# Designing an antibody against a ThiS family protein

The target is a ThiS family protein from Halobellus limi.

Target sequence: MDVTVYGPLRSATGGKRVSVDFEGGTVRDAVDAVVAAYPRAEGHLFGDDGRLASSVRLAVDGTAAEPDDPCPADASLSIHPAMRGG

The site spans several strands, a helical stretch and nearby loops, and includes positively charged side chains. The binder is an antibody Fv.

Starting design: VH: EVQLVESGGGLVQPGRSLTLSCGASGFTFSESLMHWVRQAPGKGLEWVSGINEKLGMIGYADSVKGRFIISRDNAKNSLYLHMRSLTAEDTALYYCAKGLYSATRPDSTTDYWGQGTLVTVSS VL: QSVLTQPPSVSAAPGQKVAISCSGSTSIFEDYDVSWYQQFPGTAPKLLLYDDNKRPSGIPDRFSGSKSGTSATLGITGLQTGDEAVYFCSTEYDTIAYQLFGGGTKLTVL

Backbone model:
Amino acid sequence: MDVTVYGPLRSATGGKRVSVDFEGGTVRDAVDAVVAAYPRAEGHLFGDDGRLASSVRLAVDGTAAEPDDPCPADASLSIHPAMRGG
Amino acid sequence: EVQLVESGGGLVQPGRSLTLSCGASGFTFSESLMHWVRQAPGKGLEWVSGINEKLGMIGYADSVKGRFIISRDNAKNSLYLHMRSLTAEDTALYYCAKGLYSATRPDSTTDYWGQGTLVTVSS
Amino acid sequence: QSVLTQPPSVSAAPGQKVAISCSGSTSIFEDYDVSWYQQFPGTAPKLLLYDDNKRPSGIPDRFSGSKSGTSATLGITGLQTGDEAVYFCSTEYDTIAYQLFGGGTKLTVL
Repeated sequence: MDVTVYGPLRSATGGKRVSVDFEGGTVRDAVDAVVAAYPRAEGHLFGDDGRLASSVRLAVDGTAAEPDDPCPADASLSIHPAMRGG
Repeated sequence: EVQLVESGGGLVQPGRSLTLSCGASGFTFSESLMHWVRQAPGKGLEWVSGINEKLGMIGYADSVKGRFIISRDNAKNSLYLHMRSLTAEDTALYYCAKGLYSATRPDSTTDYWGQGTLVTVSS
Repeated sequence: QSVLTQPPSVSAAPGQKVAISCSGSTSIFEDYDVSWYQQFPGTAPKLLLYDDNKRPSGIPDRFSGSKSGTSATLGITGLQTGDEAVYFCSTEYDTIAYQLFGGGTKLTVL
């Protein structure tokens, strides 16, 4: 699965565009696969309560997506971390 | 060939409203991140607003939040800036600018700019 | 208020080289790519460099970019009188809908 990350997530993954092993599932499952591959991403995506921060934005194949939406194994995932100040 | 043509500028009094338009051609408008950038006479560039409809993301500079509204009409290949409560500090040449990357892989880099439309806010 | 700071002007002779700096925070330059824009008097800005150091088609290789720590740099070699313009650095900030510009640097070729 191809993943594009933005802002502070780039430091966590070591690059803007990365590949992650993913067998399909929900968008949330895809995010979990990214954190499993790049543990430093967790703090930019989840709050202290373990919930995905509401200001995180996700897209699958260029379409805005919610965590419960389906995500194919071969999809392109974009992850935008929480906006500071907005 | 990519073309961006701004219109709707003019002389207005402080406190009034104005709507700018940008007609786009030569690219798939609906797939592009679009921006308004302004330049006061003899000054630098100031980003005003940007819109990425595909990701549901709209941004405004702090200096225009609550006064300006960006919108787009993909059927008409047109970008708009609705400006309210204008002050002399809004006097500038307003550019329409196209994002380099598609809205599905967004980035703020702008590769094509129009020639601008002048807004003068004066008594 | 700009989070990106540029010197207001630089100058050099034809045939020489110049570096134009763009200062910002370490987090901005670690997290976001830098672009550079060239603006001649009375014209719209033109994209000169993107993704820190990549040139669009038609931009000669005497224009180069680099980024480290708190600074990004536009390098111009083999200066020509036609290079006299204002140069702006820019980054994305916070979200993909936001764009920041430096204050601009006027290059004079003497």

Binder residues carry H: for the heavy chain or L: for the light chain and are numbered sequentially along each. Target residues have no prefix. All structures and binding effects here come from computation rather than experiment. Each mutant is built from, and compared with, the best design so far, called the working design.

## Isoleucine in place of H:Thr110

Problem: What does a more hydrophobic side chain do at this CDR-H3 position?

Solution: The change is predicted to be harmless but no improvement, and is not kept. Neither residue makes a lasting contact with the target.

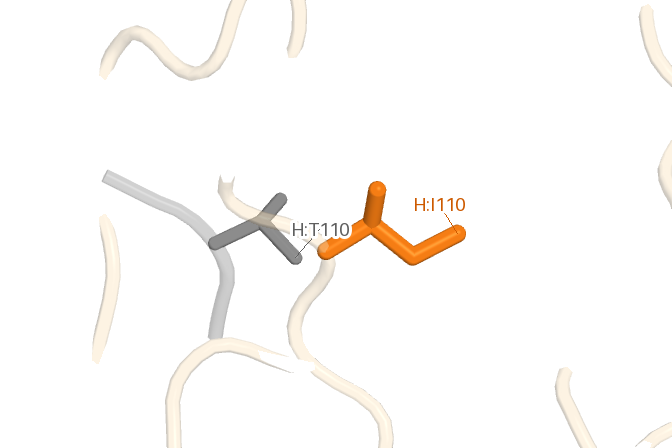
Isoleucine (orange) in place of H:Thr110 (gray), with no target residue (blue in close-ups) near enough to draw. Here and below, any dashes link polar atoms that lie close in one sampled model; a bond that most other predictions lack is treated as absent in the text.

## Glycine in place of L:Asp94, proline of L:Thr95, serine of L:Ile96 and glutamate of L:Tyr98

Problem: How does this remodelled CDR-L3 fare?

Solution: The mutant is predicted to bind worse and is dropped. L:Asp94 lies against Met83 and Arg84, hydrogen-bonding to the latter's backbone. L:Thr95 rests on Met83, L:Ile96 grazes His80, and L:Tyr98 has no stable contact. The mutant cannot be placed reliably. Glycine and proline may reshape the loop, but no single change can be blamed.

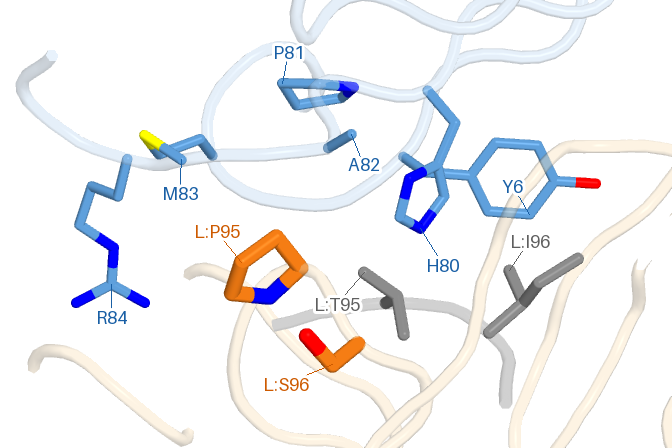
Proline in place of L:Thr95 and serine in place of L:Ile96, with His80, Met83 and Arg84.

## Asparagine in place of L:Asp31, serine of L:Asp33 and leucine of L:Ile96

Problem: What follows from neutralizing these CDR-L1 acids alongside a conservative CDR-L3 change?

Solution: The set is predicted to be harmful and is discarded. L:Asp31 sits against Gly7 and Pro8, with a hydrogen bond to Ser11 and a backbone hydrogen bond to Arg10. L:Asp33 forms salt bridges with Arg10 and Lys16, while L:Ile96 only brushes His80. No dependable pose emerges, perhaps because negative charge is lost beside a basic patch.

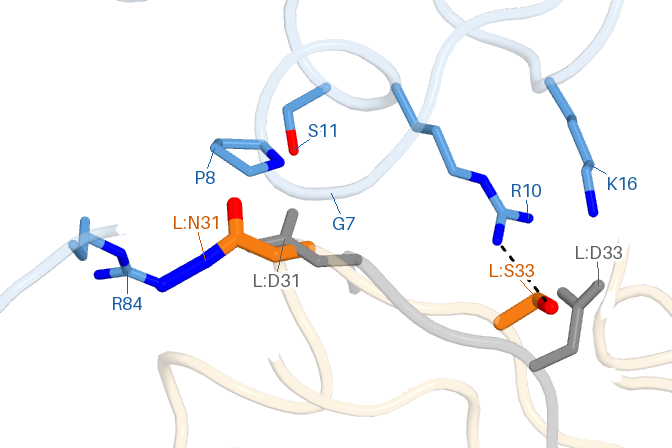
Asparagine in place of L:Asp31 and serine in place of L:Asp33, with Arg10, Ser11 and Lys16.

## Glutamate in place of H:Asp107, glutamine of L:Tyr32 and glutamate of L:Asp94

Problem: What happens when acids in both CDR3 loops lengthen and CDR-L1 trades a ring for an amide?

Solution: Binding is predicted to be worse, so the working design stands. H:Asp107 pairs with Lys16, L:Tyr32 covers Gly7, and L:Asp94 meets Met83 and Arg84. The mutant's contacts are uncertain. Its charge is unchanged, which points to side-chain reach or the missing ring.

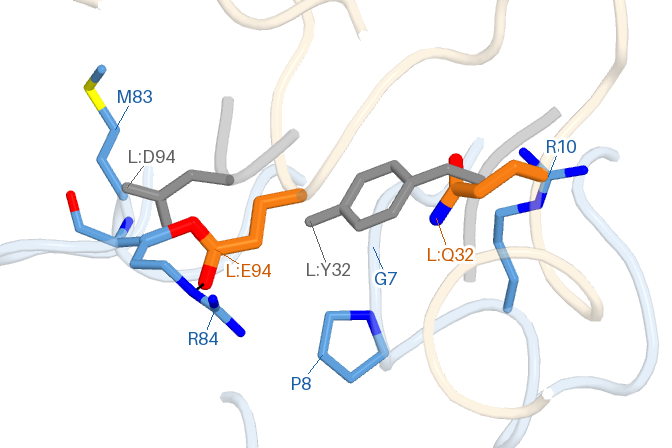
Glutamate in place of L:Asp94 and glutamine in place of L:Tyr32, with Gly7, Met83 and Arg84.

## Glutamine in place of L:Glu30, asparagine of L:Asp94 and methionine of L:Tyr98

Problem: How do amides for acids in CDR-L1 and CDR-L3, plus a flexible methionine, affect binding?

Solution: This mutant is predicted to bind better and becomes the working design. L:Gln30 brushes Arg10 and Ser11, where glutamate brushes only Ser11. L:Asn94 gives up the Arg84 contacts and merely grazes Met83. L:Met98, like the tyrosine, has no steady partner. These contacts do not explain the gain, but they suggest the hydrogen bond to Arg84 is dispensable.

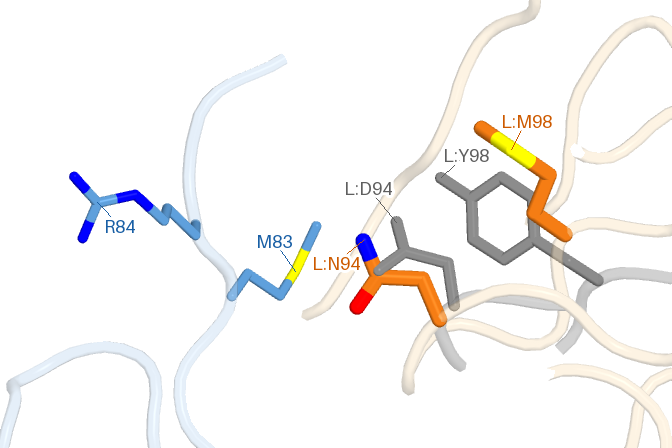
Asparagine in place of L:Asp94 and methionine in place of L:Tyr98, with Met83 and Arg84.

## Glutamate in place of H:Leu55

Problem: What does an acid do at this CDR-H2 position?

Solution: It is predicted to be very harmful and is rejected. Leucine lies against Arg57 and His80 and makes a backbone hydrogen bond to Arg57, whereas the mutant has no reliable pose. An arginine offers a packing surface as well as a charge, and here nonpolar packing seems to matter more.

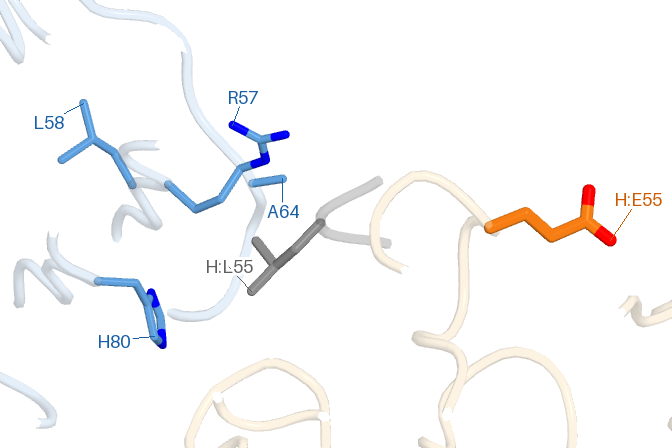
Glutamate in place of H:Leu55, laid onto the earlier pose, with Arg57 and His80.

## Serine in place of L:Tyr32

Problem: How does a small hydroxyl side chain compare with an aromatic one in CDR-L1?

Solution: The mutant is predicted to bind worse, and tyrosine stays. The tyrosine rests on Gly7, whose lack of a side chain leaves backbone open to a flat ring. Serine is probably too short to cover it, and the pose becomes uncertain.

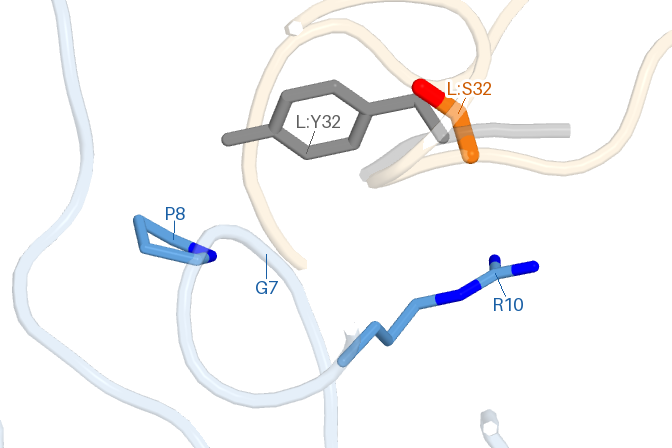
Serine in place of L:Tyr32, with Gly7, Pro8 and Arg10.

## Asparagine in place of H:Gly56, aspartate of H:Arg105 and leucine of H:Pro106

Problem: What comes of reversing a CDR-H3 charge while replacing a glycine and a proline?

Solution: The mutant is predicted to bind far worse and is dropped. H:Gly56 grazes Arg57, H:Arg105 sits near the like-charged Arg17, and H:Pro106 leans on His80. Aspartate might relieve repulsion, yet no trustworthy pose results. Altered loop shapes are a possible cause, though the changes are not separated.

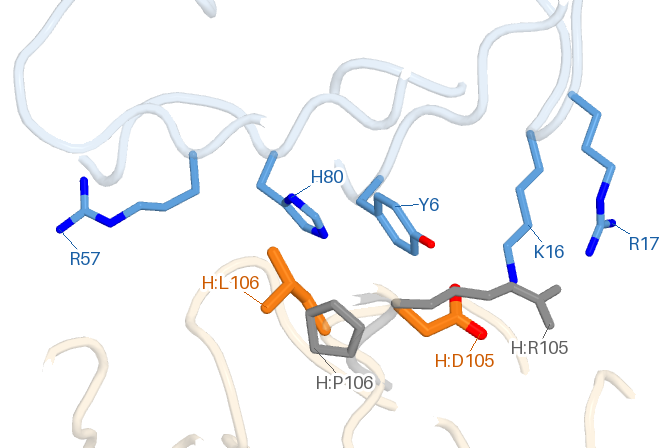
Aspartate in place of H:Arg105 and leucine in place of H:Pro106, laid onto the earlier pose, with Arg17 and His80.

## Serine in place of L:Thr95

Problem: Does this CDR-L3 methyl group matter?

Solution: Predicted binding is about the same, so the working design is unchanged. Threonine by now only skims Met83. Serine settles against it more fully, without evident benefit.

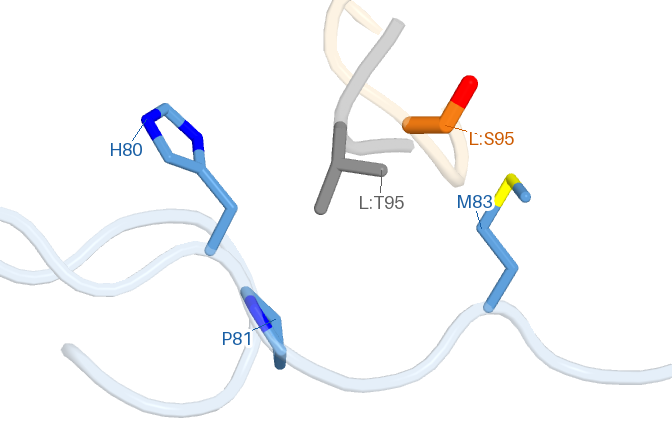
Serine in place of L:Thr95, with His80, Pro81 and Met83.

## Methionine in place of H:Lys54, tyrosine of L:Asp31, aspartate of L:Asn94 and serine of L:Thr95

Problem: How do these changes across CDR-H2, CDR-L1 and CDR-L3 add up?

Solution: Together they are predicted to be very harmful and are not kept. H:Lys54 has only a glancing contact with Ala64, as L:Asn94 and L:Thr95 do with Met83. L:Asp31, engaged with Gly7, Pro8, Arg10 and Ser11, has the most to lose. That makes it a suspect, but the mutant cannot be placed with confidence.

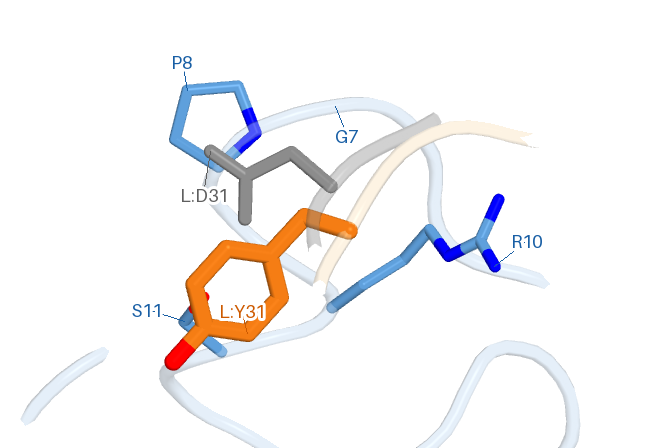
Tyrosine in place of L:Asp31, laid onto the earlier pose, with Gly7, Pro8, Arg10 and Ser11.

## Glutamine in place of H:Lys54, glutamine of L:Asp31 and serine of L:Thr95

Problem: What if both charged positions take a neutral amide alongside the serine?

Solution: This mutant is predicted to bind worse and is set aside. Its pose is unresolved. The old contacts with Ala64 and Met83 are faint, so disturbing the hydrogen bonds of L:Asp31 is again a plausible cause.

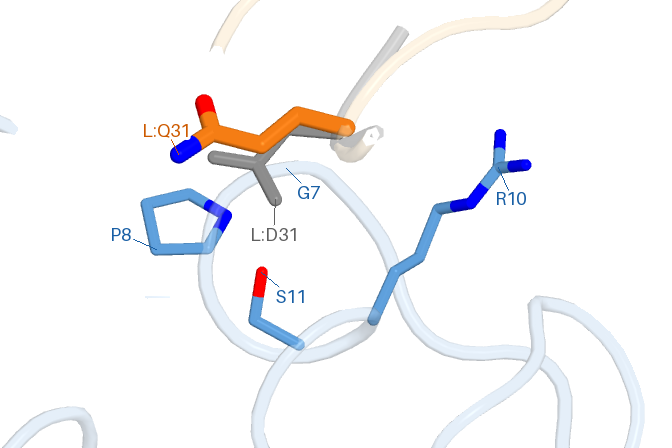
Glutamine in place of L:Asp31, with Gly7, Pro8, Arg10 and Ser11.

## Tyrosine in place of L:Asp31

Problem: What does this CDR-L1 change do alone?

Solution: It is predicted to be harmful, and aspartate stays. A short acid suits the start of a helix, where this one meets Pro8 and hydrogen-bonds to Ser11. Tyrosine yields no reliable pose. Mutants carrying asparagine or glutamine here also lose ground, consistent with a need for the charge, although they include other changes.

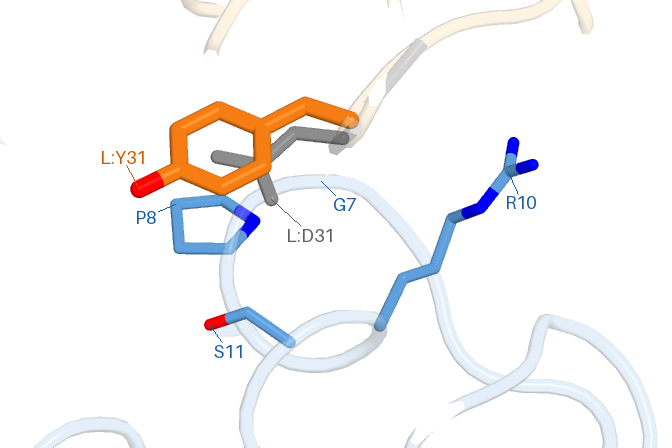
Tyrosine in place of L:Asp31, with Gly7, Pro8, Arg10 and Ser11.

## Valine in place of H:Lys54, proline of H:Leu100, glutamate of L:Asp51 and serine of L:Thr95

Problem: What results from a longer CDR-L2 acid combined with changes in CDR-H2, CDR-H3 and CDR-L3?

Solution: The combination is predicted to be helpful and becomes the working design. L:Glu51 forms salt bridges with Lys16 and Arg17, where aspartate has no steady contact. L:Ser95 leaves Met83 to pack against and hydrogen-bond with His80. H:Val54 still just grazes Ala64, and H:Pro100, like leucine, has no lasting contact.

The pose also shifts. H:Met57 takes over from H:Pro106 against His80, L:Lys54 approaches the like-charged Arg17, and L:Asp31 loses its backbone hydrogen bond to Arg10. Glutamate's reach may contribute to the gain, but its effect is not isolated.

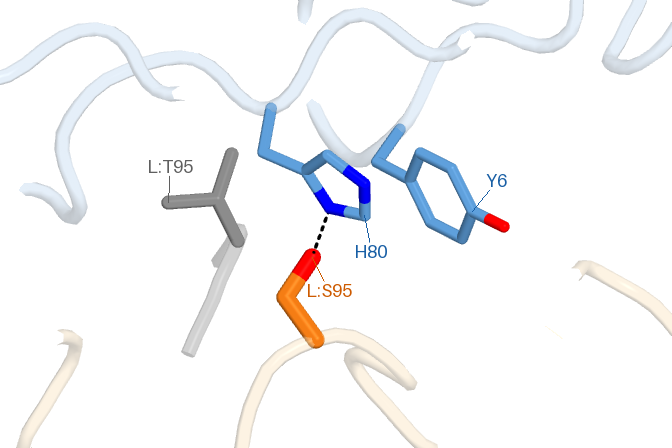
Serine in place of L:Thr95, with the old binder laid onto the new pose beside Tyr6 and His80.

## Alanine in place of H:Asn52

Problem: What does trimming this CDR-H2 side chain do?

Solution: The mutant is predicted to bind better and is carried forward. Neither residue steadily touches the target, but backbone hydrogen bonds appear elsewhere: H:Ser102 to Tyr6, H:Ala103 to His80, and L:Asp31 to Arg10 once more. The smaller residue may let neighbouring CDR-H3 settle against the strands.

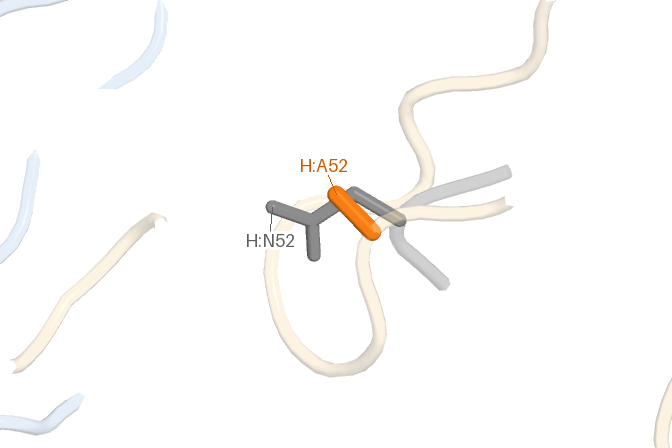
Alanine in place of H:Asn52, with no target residue near enough to draw.

## Lysine in place of L:Tyr32

Problem: How does a flexible, positive side chain fare here in CDR-L1?

Solution: It is predicted to be very harmful and is rejected. The packing against Gly7 disappears, and lysine only brushes Arg10, which shares its charge. L:Asp31 gains packing against Arg10, apparently too little to make up for the ring.

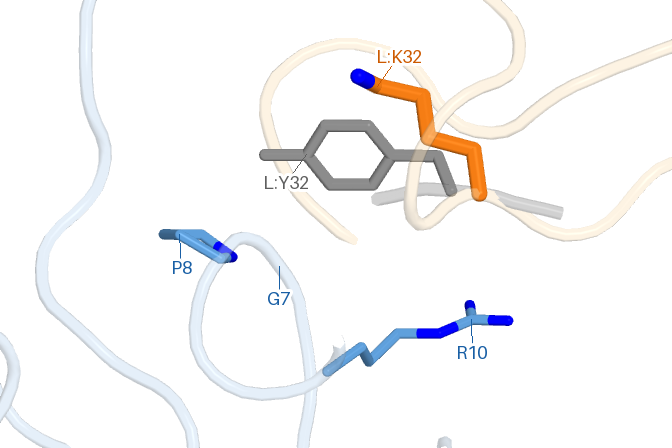
Lysine in place of L:Tyr32, with Gly7, Pro8 and Arg10.

## Leucine in place of L:Asp33

Problem: What happens when this CDR-L1 acid turns hydrophobic?

Solution: The change is predicted to be helpful and joins the working design. Leucine gives up aspartate's salt bridges with Arg10 and Lys16 and lies against Arg10 instead. Other acids step in, L:Glu92 with Arg10 and H:Asp107 with Lys16, so the design seems to add packing while keeping those charges paired. Meanwhile H:Leu55 leaves His80, H:Pro106 leaves Thr4, and H:Thr104 loses a hydrogen bond to the Gly62 backbone.

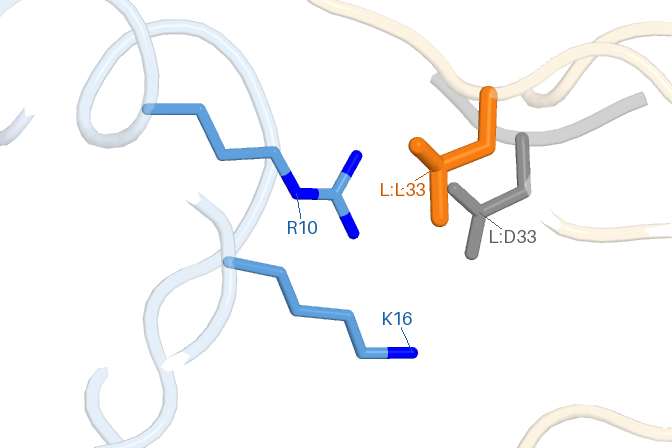
Leucine in place of L:Asp33, with Arg10 and Lys16.

## Lysine in place of L:Tyr32, beside L:Leu33

Problem: How does the same lysine behave with leucine as its neighbour?

Solution: Again the mutant is predicted to bind far worse, and tyrosine stays. This time no dependable pose is found. The ring on Gly7 appears important with either neighbour.

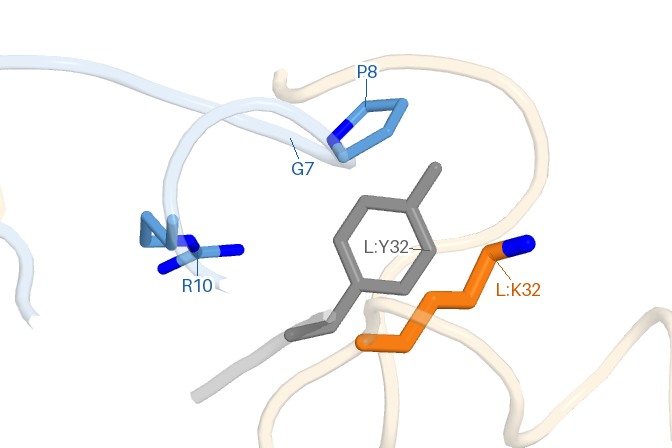
Lysine in place of L:Tyr32, with Gly7, Pro8 and Arg10.

## Serine in place of H:Asp107, tryptophan of L:Asp31 and proline of L:Glu51

Problem: What if acids in CDR-H3, CDR-L1 and CDR-L2 also become neutral?

Solution: Binding is predicted to be far worse, and the mutant is dropped. H:Asp107 pairs with Lys16 and Arg17, L:Glu51 pairs with Arg17, and L:Asp31 hydrogen-bonds to Arg10 and Ser11. The mutant has no credible placement. Lost charge pairing is a likely cause, though tryptophan's bulk and proline's rigidity may add to it.

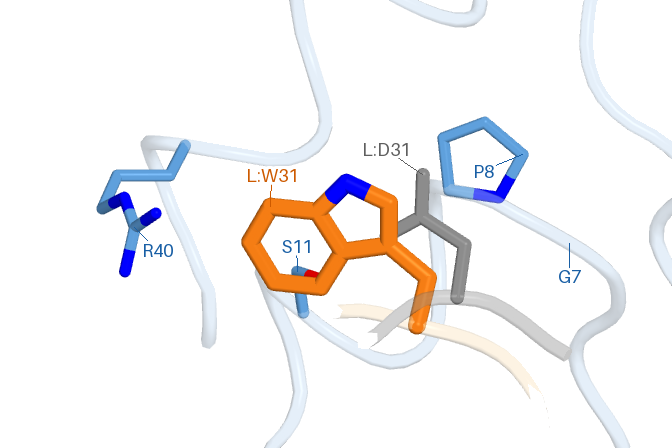
Tryptophan in place of L:Asp31, laid onto the earlier pose, with Gly7, Pro8, Ser11 and Arg40.

## The resulting design and what the target wants

The best design is the one that gains L:Leu33, and it is predicted to bind far better than the start. It also carries H:Ala52, H:Val54, H:Pro100, L:Gln30, L:Glu51, L:Asn94, L:Ser95 and L:Met98.

Final design: VH: EVQLVESGGGLVQPGRSLTLSCGASGFTFSESLMHWVRQAPGKGLEWVSGIAEVLGMIGYADSVKGRFIISRDNAKNSLYLHMRSLTAEDTALYYCAKGPYSATRPDSTTDYWGQGTLVTVSS VL: QSVLTQPPSVSAAPGQKVAISCSGSTSIFQDYLVSWYQQFPGTAPKLLLYEDNKRPSGIPDRFSGSKSGTSATLGITGLQTGDEAVYFCSTEYNSIAMQLFGGGTKLTVL

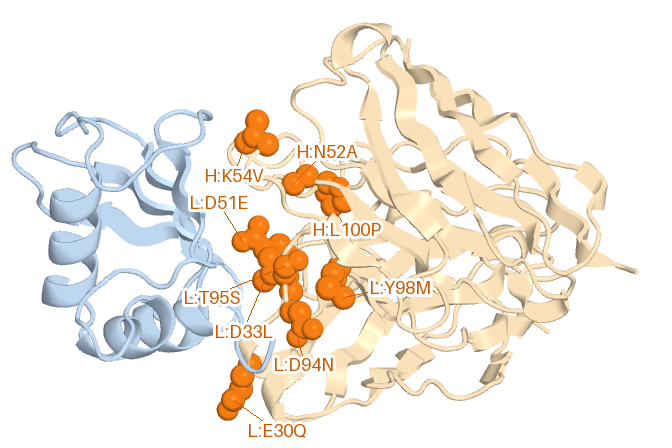
The whole final complex, with the target pale blue, the binder pale orange and side chains that differ from the start as orange spheres.

From Gly7 to Ser11, the predictions favor a short acid at L:Asp31 and an aromatic ring at L:Tyr32. Around the basic residues they favor nonpolar packing alongside well-placed acids: L:Leu33 and L:Glu92 at Arg10, H:Asp107 at Lys16 and Arg17, and L:Glu51 at Arg17.

On the strands, the modelled interface relies on hydrophobic side chains, with H:Leu55 and H:Met57 against Arg57 and L:Ile96 against Tyr6 and His80. H:Ser102 and H:Ala103 add backbone hydrogen bonds, apparently helped by the small H:Ala52.

The predictions argue against a bulky neutral residue in place of L:Asp31, a small or positive one in place of L:Tyr32, an acid in place of H:Leu55, and removing several interface acids at once.